A binder for this site had to cover exposed aromatic and aliphatic side chains while accommodating the charged groups and backbone polar atoms scattered among them. The site spanned helices, strands and loops of the probable trafficking protein particle complex subunit 2 from Nematostella vectensis.

Target sequence: MLGNYYFAIVGHYDNPVYEKEFNQQMKMDSNDHRHLNQFIVHAALDLVDESMWGTTGMYLKSVDKFNEWFVSAFDPPLSWIIDPQFFLDLTSWMRFMMLHDVKNDDGIKNFFSDVYETFIKVLMNPFYEINSKIKSANFDKKVLLAAKKHILP

Starting minibinder, 94 residues: NNLGELILPADQLEQVLAKQAEIGAKYRELMSKIKELTPEIRAAMQKIKDAGDEIENYVFAHFSIDASDAEWQKLRDLQQKPFNLIEEAIAIVN

Modelled complex:
Amino acid sequence: MLGNYYFAIVGHYDNPVYEKEFNQQMKMDSNDHRHLNQFIVHAALDLVDESMWGTTGMYLKSVDKFNEWFVSAFDPPLSWIIDPQFFLDLTSWMRFMMLHDVKNDDGIKNFFSDVYETFIKVLMNPFYEINSKIKSANFDKKVLLAAKKHILP
Amino acid sequence: NNLGELILPADQLEQVLAKQAEIGAKYRELMSKIKELTPEIRAAMQKIKDAGDEIENYVFAHFSIDASDAEWQKLRDLQQKPFNLIEEAIAIVN
Repeated sequence: MLGNYYFAIVGHYDNPVYEKEFNQQMKMDSNDHRHLNQFIVHAALDLVDESMWGTTGMYLKSVDKFNEWFVSAFDPPLSWIIDPQFFLDLTSWMRFMMLHDVKNDDGIKNFFSDVYETFIKVLMNPFYEINSKIKSANFDKKVLLAAKKHILP
Repeated sequence: NNLGELILPADQLEQVLAKQAEIGAKYRELMSKIKELTPEIRAAMQKIKDAGDEIENYVFAHFSIDASDAEWQKLRDLQQKPFNLIEEAIAIVN
């Protein structure tokens, strides 16, 4: 099923550390399109944060809807309980968000899972600083592969 | 299957993250001391970046959240290289 997707990872200061579009049908002026995507994602952040009510590995489907667009989110779990001083600060501040105009709950959930595992590998890079933009070519390739596998036809 | 069930060994991860912090601190020290990018300093910085790429390539090719003790040890061994190269670069700048 053809659709338009915008993926973002939003860091501790509500800053985008990664952005990727997977648009198959619609082309707008790139500046206008990107500003709209960022505005929608930031507008949905409060709802995403409120919807994270203490449960396991929450995939938050259709948290919000702006006209024809859905917002889905994933709050990476606090699986790092053994040493919370190191791990609560690293993982509890990152949100994965997807802006999409087609329903694809299973595909988006599986995409988030694959990207989360890849994101853990980025955190092991000694020159990556938390909350900075992700510039890894390896990460970008894995995100594209996850999209082809789970959300793109 | 389950997005929320990733469990990492805390002692292994703590050692890796502690070394990452040391590498980061040394790199910031180097950057604060560089006044001019001489060819020698550029070459040293390229070696540091290449050592970082080696760690990243290892992690993406061979590392998983179910990594063995030996795979964790290999990661720590790889971390020593950029630390040593940064110290060498600091000596060049001084």

All structures and binding effects were model predictions, and experiments might show something different.

Round 1 introduced Q20->N/I48->Q, and predicted affinity increased, making this variant the parent. In binder helix 1, Q20 had hydrogen-bonded to the backbone of target L123; the shorter N20 bonded to the backbones of both L123 and M124 and stayed against P126. Binder position 48, in helix 2, touched target F127 before and after. The added hydrogen bond may have helped, although neither substitution was tested alone.

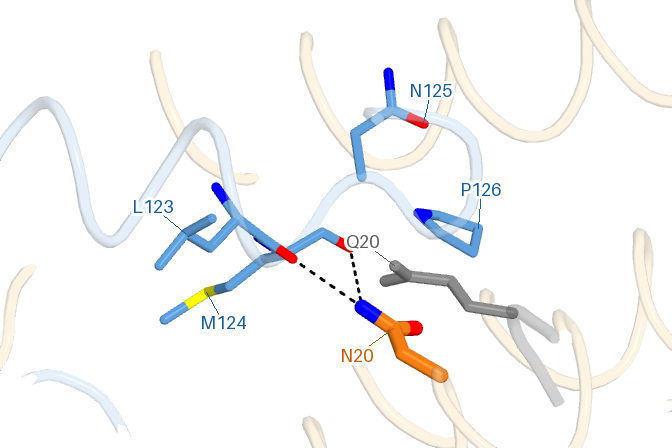
Q20->N beside target L123, M124, N125 and P126, with the old side chain gray, the new one orange and target residues blue. The close-ups each come from a single predicted structure, whose polar contacts are dashed; the discussion ignores those that don't recur across predictions.

In round 2, I7->P/L8->F ranked better and was carried forward. In the binder's N-terminal loop, I7 had lacked a stable partner, whereas P7 lay against target Y116, E117 and I120. Binder L8 had touched target Y116 and I120; F8 covered E117, I120, K121 and M124. Together the rings plausibly buried more of this target helix, including the nonpolar stems of its charged side chains.

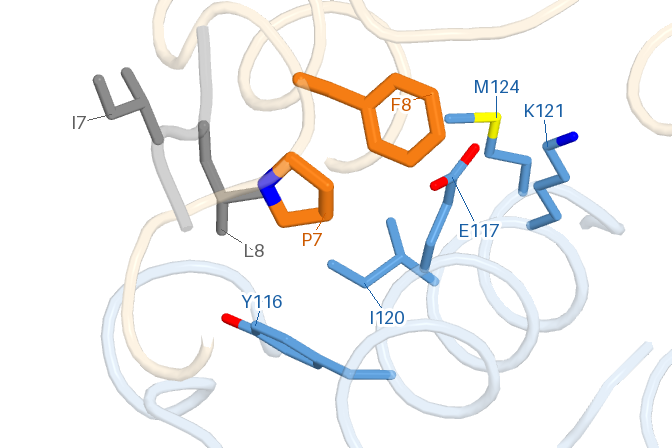
I7->P/L8->F with target Y116, E117, I120, K121 and M124.

Round 3 tested N20->E/A21->Y, which left predicted binding essentially unchanged, so the parent stayed. In binder helix 1, E20 remained against target M124 and P126 but lost the backbone hydrogen bonds, as expected of a carboxylate with no donor. Binder Y21, unlike alanine, reached target F86 and hydrogen-bonded to D83 and Q85. Gain and loss may have cancelled.

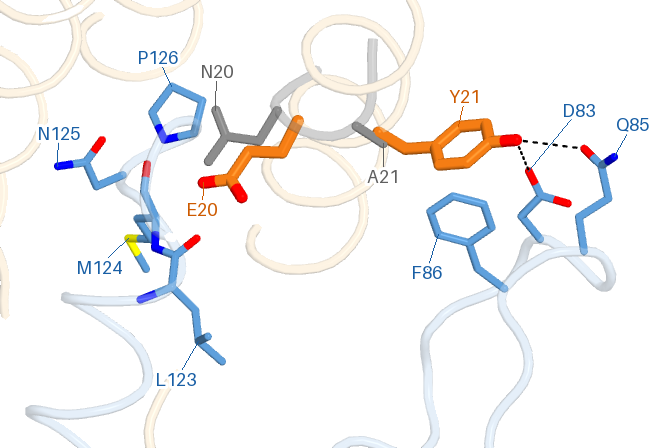
N20->E/A21->Y with target D83, Q85, F86 and L123 through P126.

G4->E/I65->S, in round 4, ranked level with the parent and was not kept. Binder G4 had only grazed target F74 and P77, while E4 met G57 and M58 and hydrogen-bonded to the M58 backbone. In another binder loop, previously unengaged position 65 gained a backbone hydrogen bond to target E117. Such bonds may only have repaid the cost of displacing water.

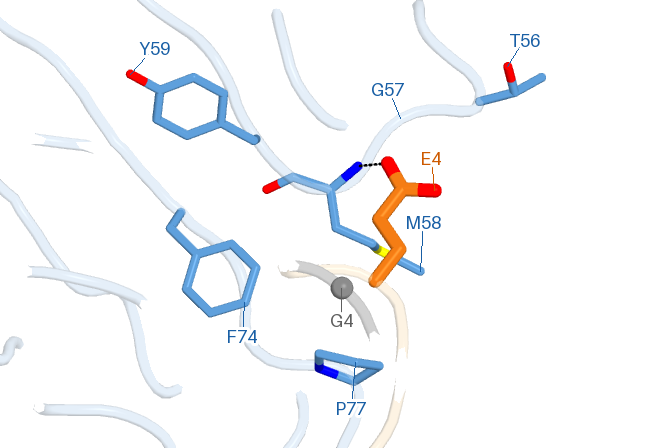
G4->E with target T56 through Y59, F74 and P77.

With A10->P/N57->D in round 5, predicted affinity held steady and the parent was retained. Proline in binder helix 1 removed a marginal contact with target W80. In helix 2, binder D57 preserved the hydrogen bond to target N138, whose amide can partner either asparagine or aspartate.

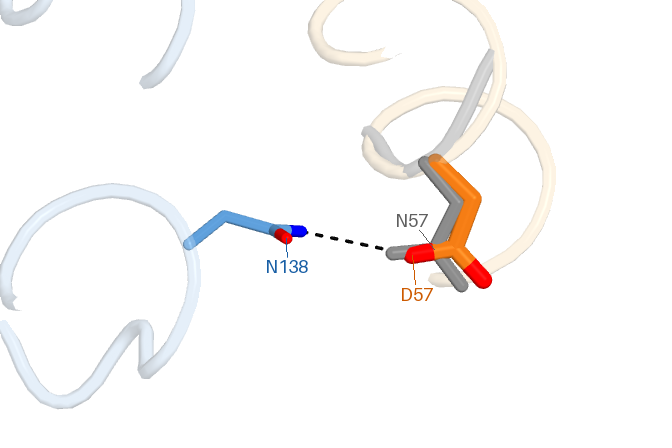
N57->D beside target N138.

Round 6 brought L17->Y/F60->Q, which came out even in the prediction and was set aside. In helix 1, binder Y17 kept leucine's contacts with target I81 and L123, reached W80, and hydrogen-bonded to the backbones of I120, L123 and M124. In helix 2, binder Q60 gave up the ring's contacts with target V122 and F139 but formed hydrogen bonds with T118 and K142. The new polar contacts may have offset the lost aromatic surface.

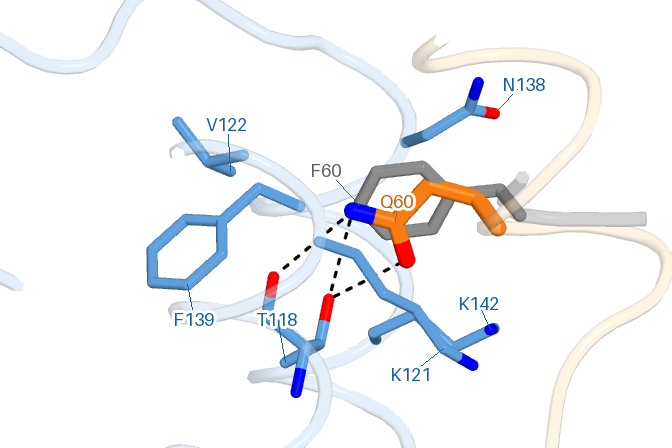
F60->Q among target T118, K121, V122, N138, F139 and K142.

F63->Q/S64->K made no clear difference to predicted binding in round 7, and the parent stood. Binder loop position 63 held target K121 through its backbone, a bond that survived the side-chain change. Binder S64 had skimmed target E117, whereas K64 placed a positive charge near target K121. New contacts between binder helix 1 and target F86 may have balanced any repulsion.

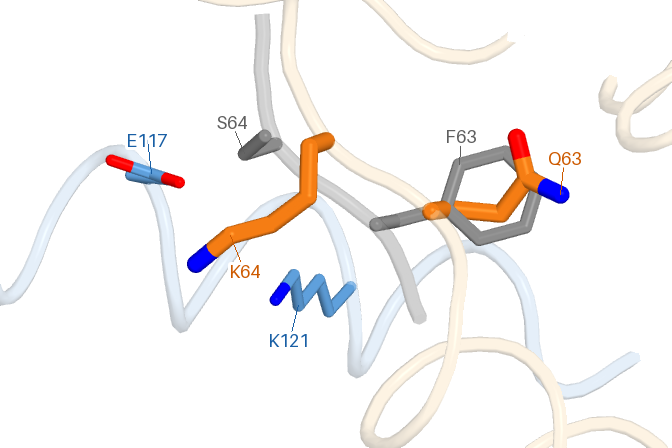
F63->Q/S64->K near target E117 and K121.

The round 8 variant, F63->I/I65->P, was predicted to bind more tightly and became the parent. Binder I63 kept the backbone bond to target K121 and added contact with M124. Binder P65 rested on target E117, where I65 had made no lasting contact. Closer nonpolar fit and a stiffer loop were both plausible causes, but the substitutions were not separated.

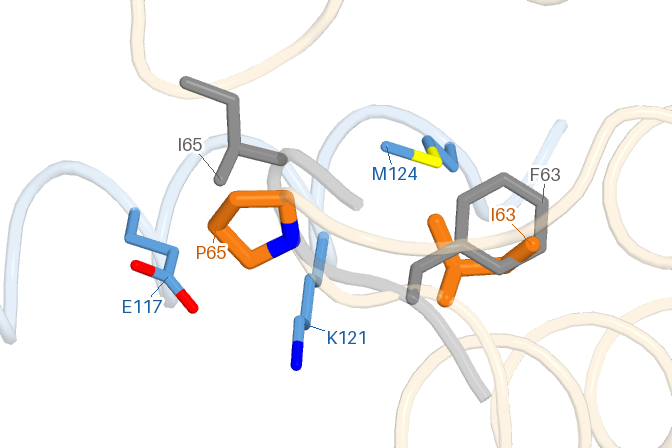
F63->I/I65->P with target E117, K121 and M124.

Round 9 paired L3->E/P82->L; the ranking hardly moved, and neither was adopted. Binder L3 had nestled among target M58, F74, K109, F112 and S113, but the charged E3 lay against W80 instead. In helix 3, binder L82 retained target F127 and added P126. Binder E5 picked up target M58, suggesting that the N-terminal loop could compensate by rearranging.

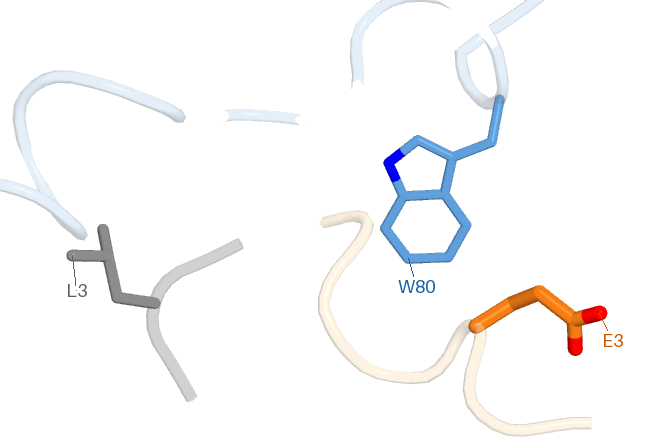
L3->E near target W80, with the old binder laid onto the new pose.

In round 10, L6->W/G52->H reduced predicted binding and was rejected. Binder loop residue W6 kept target W80 and added I81. In helix 2, binder G52 had only brushed target N125 through F127; H52 pressed against P126 and F127 and hydrogen-bonded to the F127 backbone. Meanwhile binder L3 lost target M58, F74 and F112. Added bulk at either position may have disturbed the wider fit.

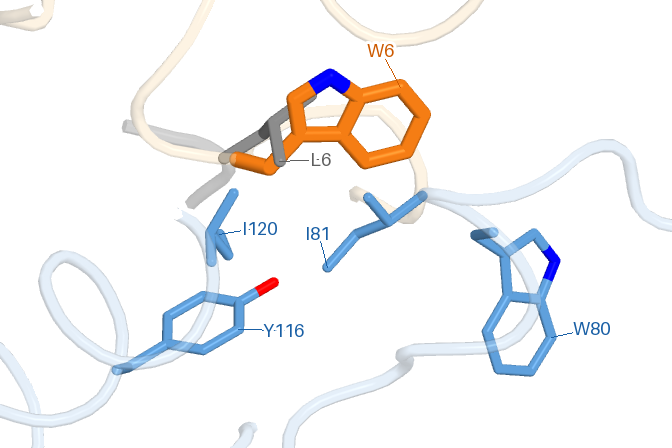
L6->W with target W80, I81, Y116 and I120.

F8->N/G52->Q came out behind in the prediction in round 11, leaving the parent in place. Binder N8 held none of the phenyl ring's contacts with target E117, I120, K121 and M124, while binder Q52 touched target F127. The binder shifted on the target, and its L3 again lost target M58, F74 and F112. Removing the ring, enlarging the glycine, or both could have been responsible.

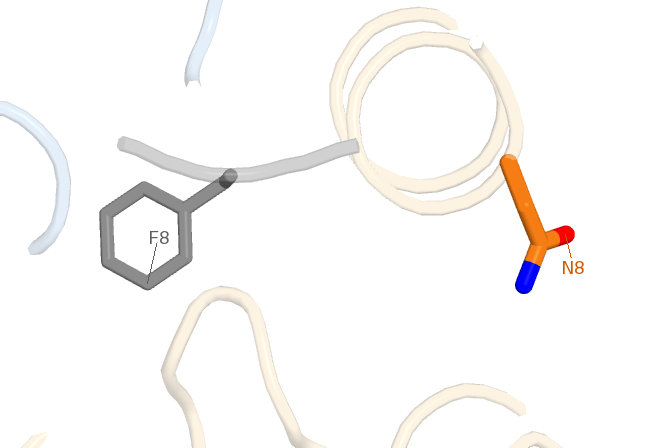
F8->N with the old binder laid onto the new pose and no target residue close enough to draw.

Round 12 examined E14->W/W72->M, which ranked about equal to the parent and was dropped. In helix 1, binder W14 touched target I82 just as glutamate had. In helix 3, binder M72 lost tryptophan's contact with target M124, perhaps cheaply because other binder residues also covered that methionine.

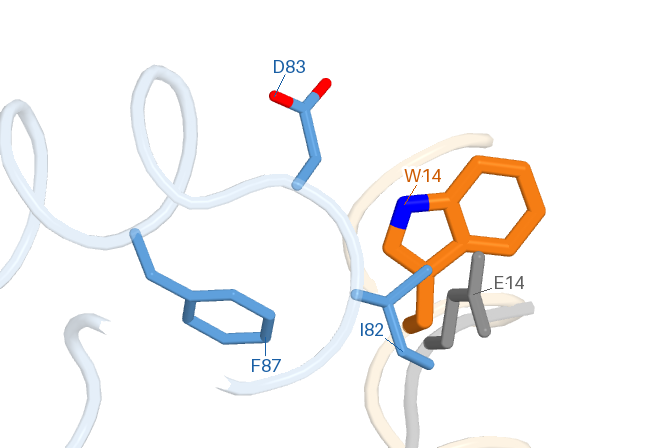
E14->W near target I82, D83 and F87.

After Q48->I/P82->L in round 13, predicted affinity was much the same, and the parent was kept. Binder position 48 met target F127 with either side chain, and binder L82 again added target P126. This tolerance hinted that position 48 had contributed little in round 1, although the accompanying substitution left that uncertain.

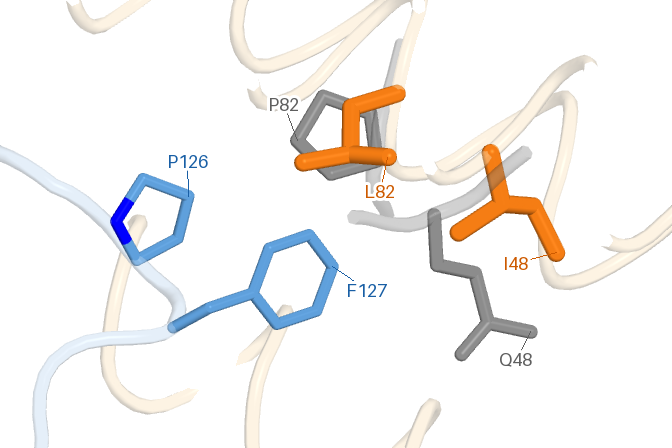
Q48->I/P82->L beside target P126 and F127.

For A10->L/N20->M in round 14, predicted binding was effectively unchanged, and the pair was not retained. Binder L10 made only glancing contact with target W80, where alanine had made none. Binder M20 lay against target M124 without asparagine's backbone hydrogen bonds. That nonpolar contact, or a new salt bridge from binder R28 to target D83, may have compensated.

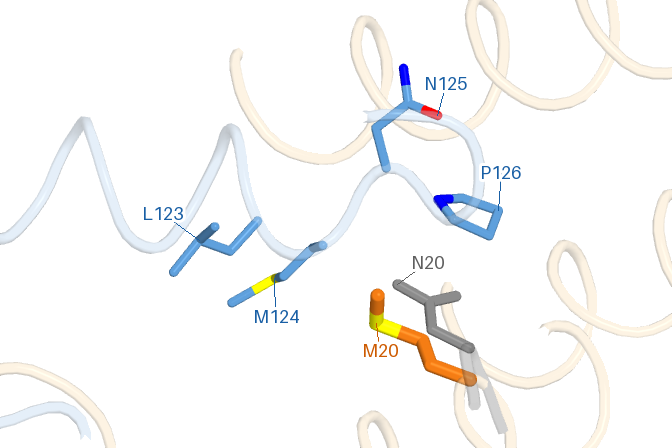
N20->M with target L123, M124, N125 and P126.

Round 15 tested L3->E/K49->I, which ranked alongside the parent and did not replace it. Binder E3 traded leucine's contacts with target M58, F74, F112 and S113 for a salt bridge to K109, possibly an even exchange. In helix 2, binder I49 lost only lysine's faint contact with target F127.

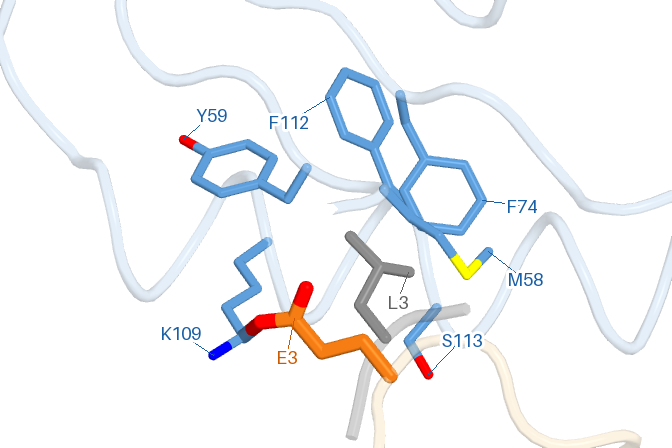
L3->E among target M58, Y59, F74, K109, F112 and S113.

The best design overall was the round 8 variant, carrying I7->P/L8->F/Q20->N/I48->Q/F63->I/I65->P. It ranked far better than the start, and its interface was predicted with confidence.

Final sequence: NNLGELPFPADQLEQVLAKNAEIGAKYRELMSKIKELTPEIRAAMQKQKDAGDEIENYVFAHISPDASDAEWQKLRDLQQKPFNLIEEAIAIVN

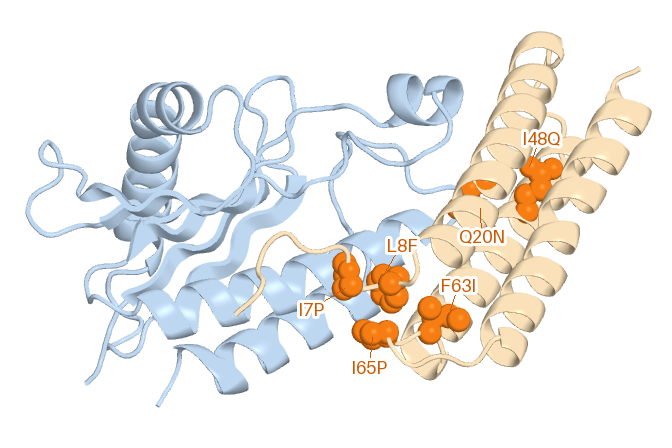
The whole final complex, with the target pale blue, the binder pale orange and side chains that differ from the start as orange spheres.

The predictions favored nonpolar coverage of the target helix from Y116 to M124, supplied by two binder loop pairs: proline and phenylalanine at 7 and 8, and isoleucine and proline at 63 and 65. Asparagine at binder position 20 suited the target backbone at L123 and M124, although glutamate and methionine were tolerated alongside other substitutions. Binder I23, Y27, I55, P82 and I86 formed a largely nonpolar surface for target P126 and F127. Binder E56 and N57 gave target N138 polar partners, with binder F60 covering the adjacent surface. Additional hydrogen bonds or a salt bridge did not reliably raise predicted affinity, and binder positions 3, 48 and 82 accepted alternatives. The combinations to avoid were a larger residue at binder G52 with either tryptophan at 6 or loss of the aromatic ring at 8.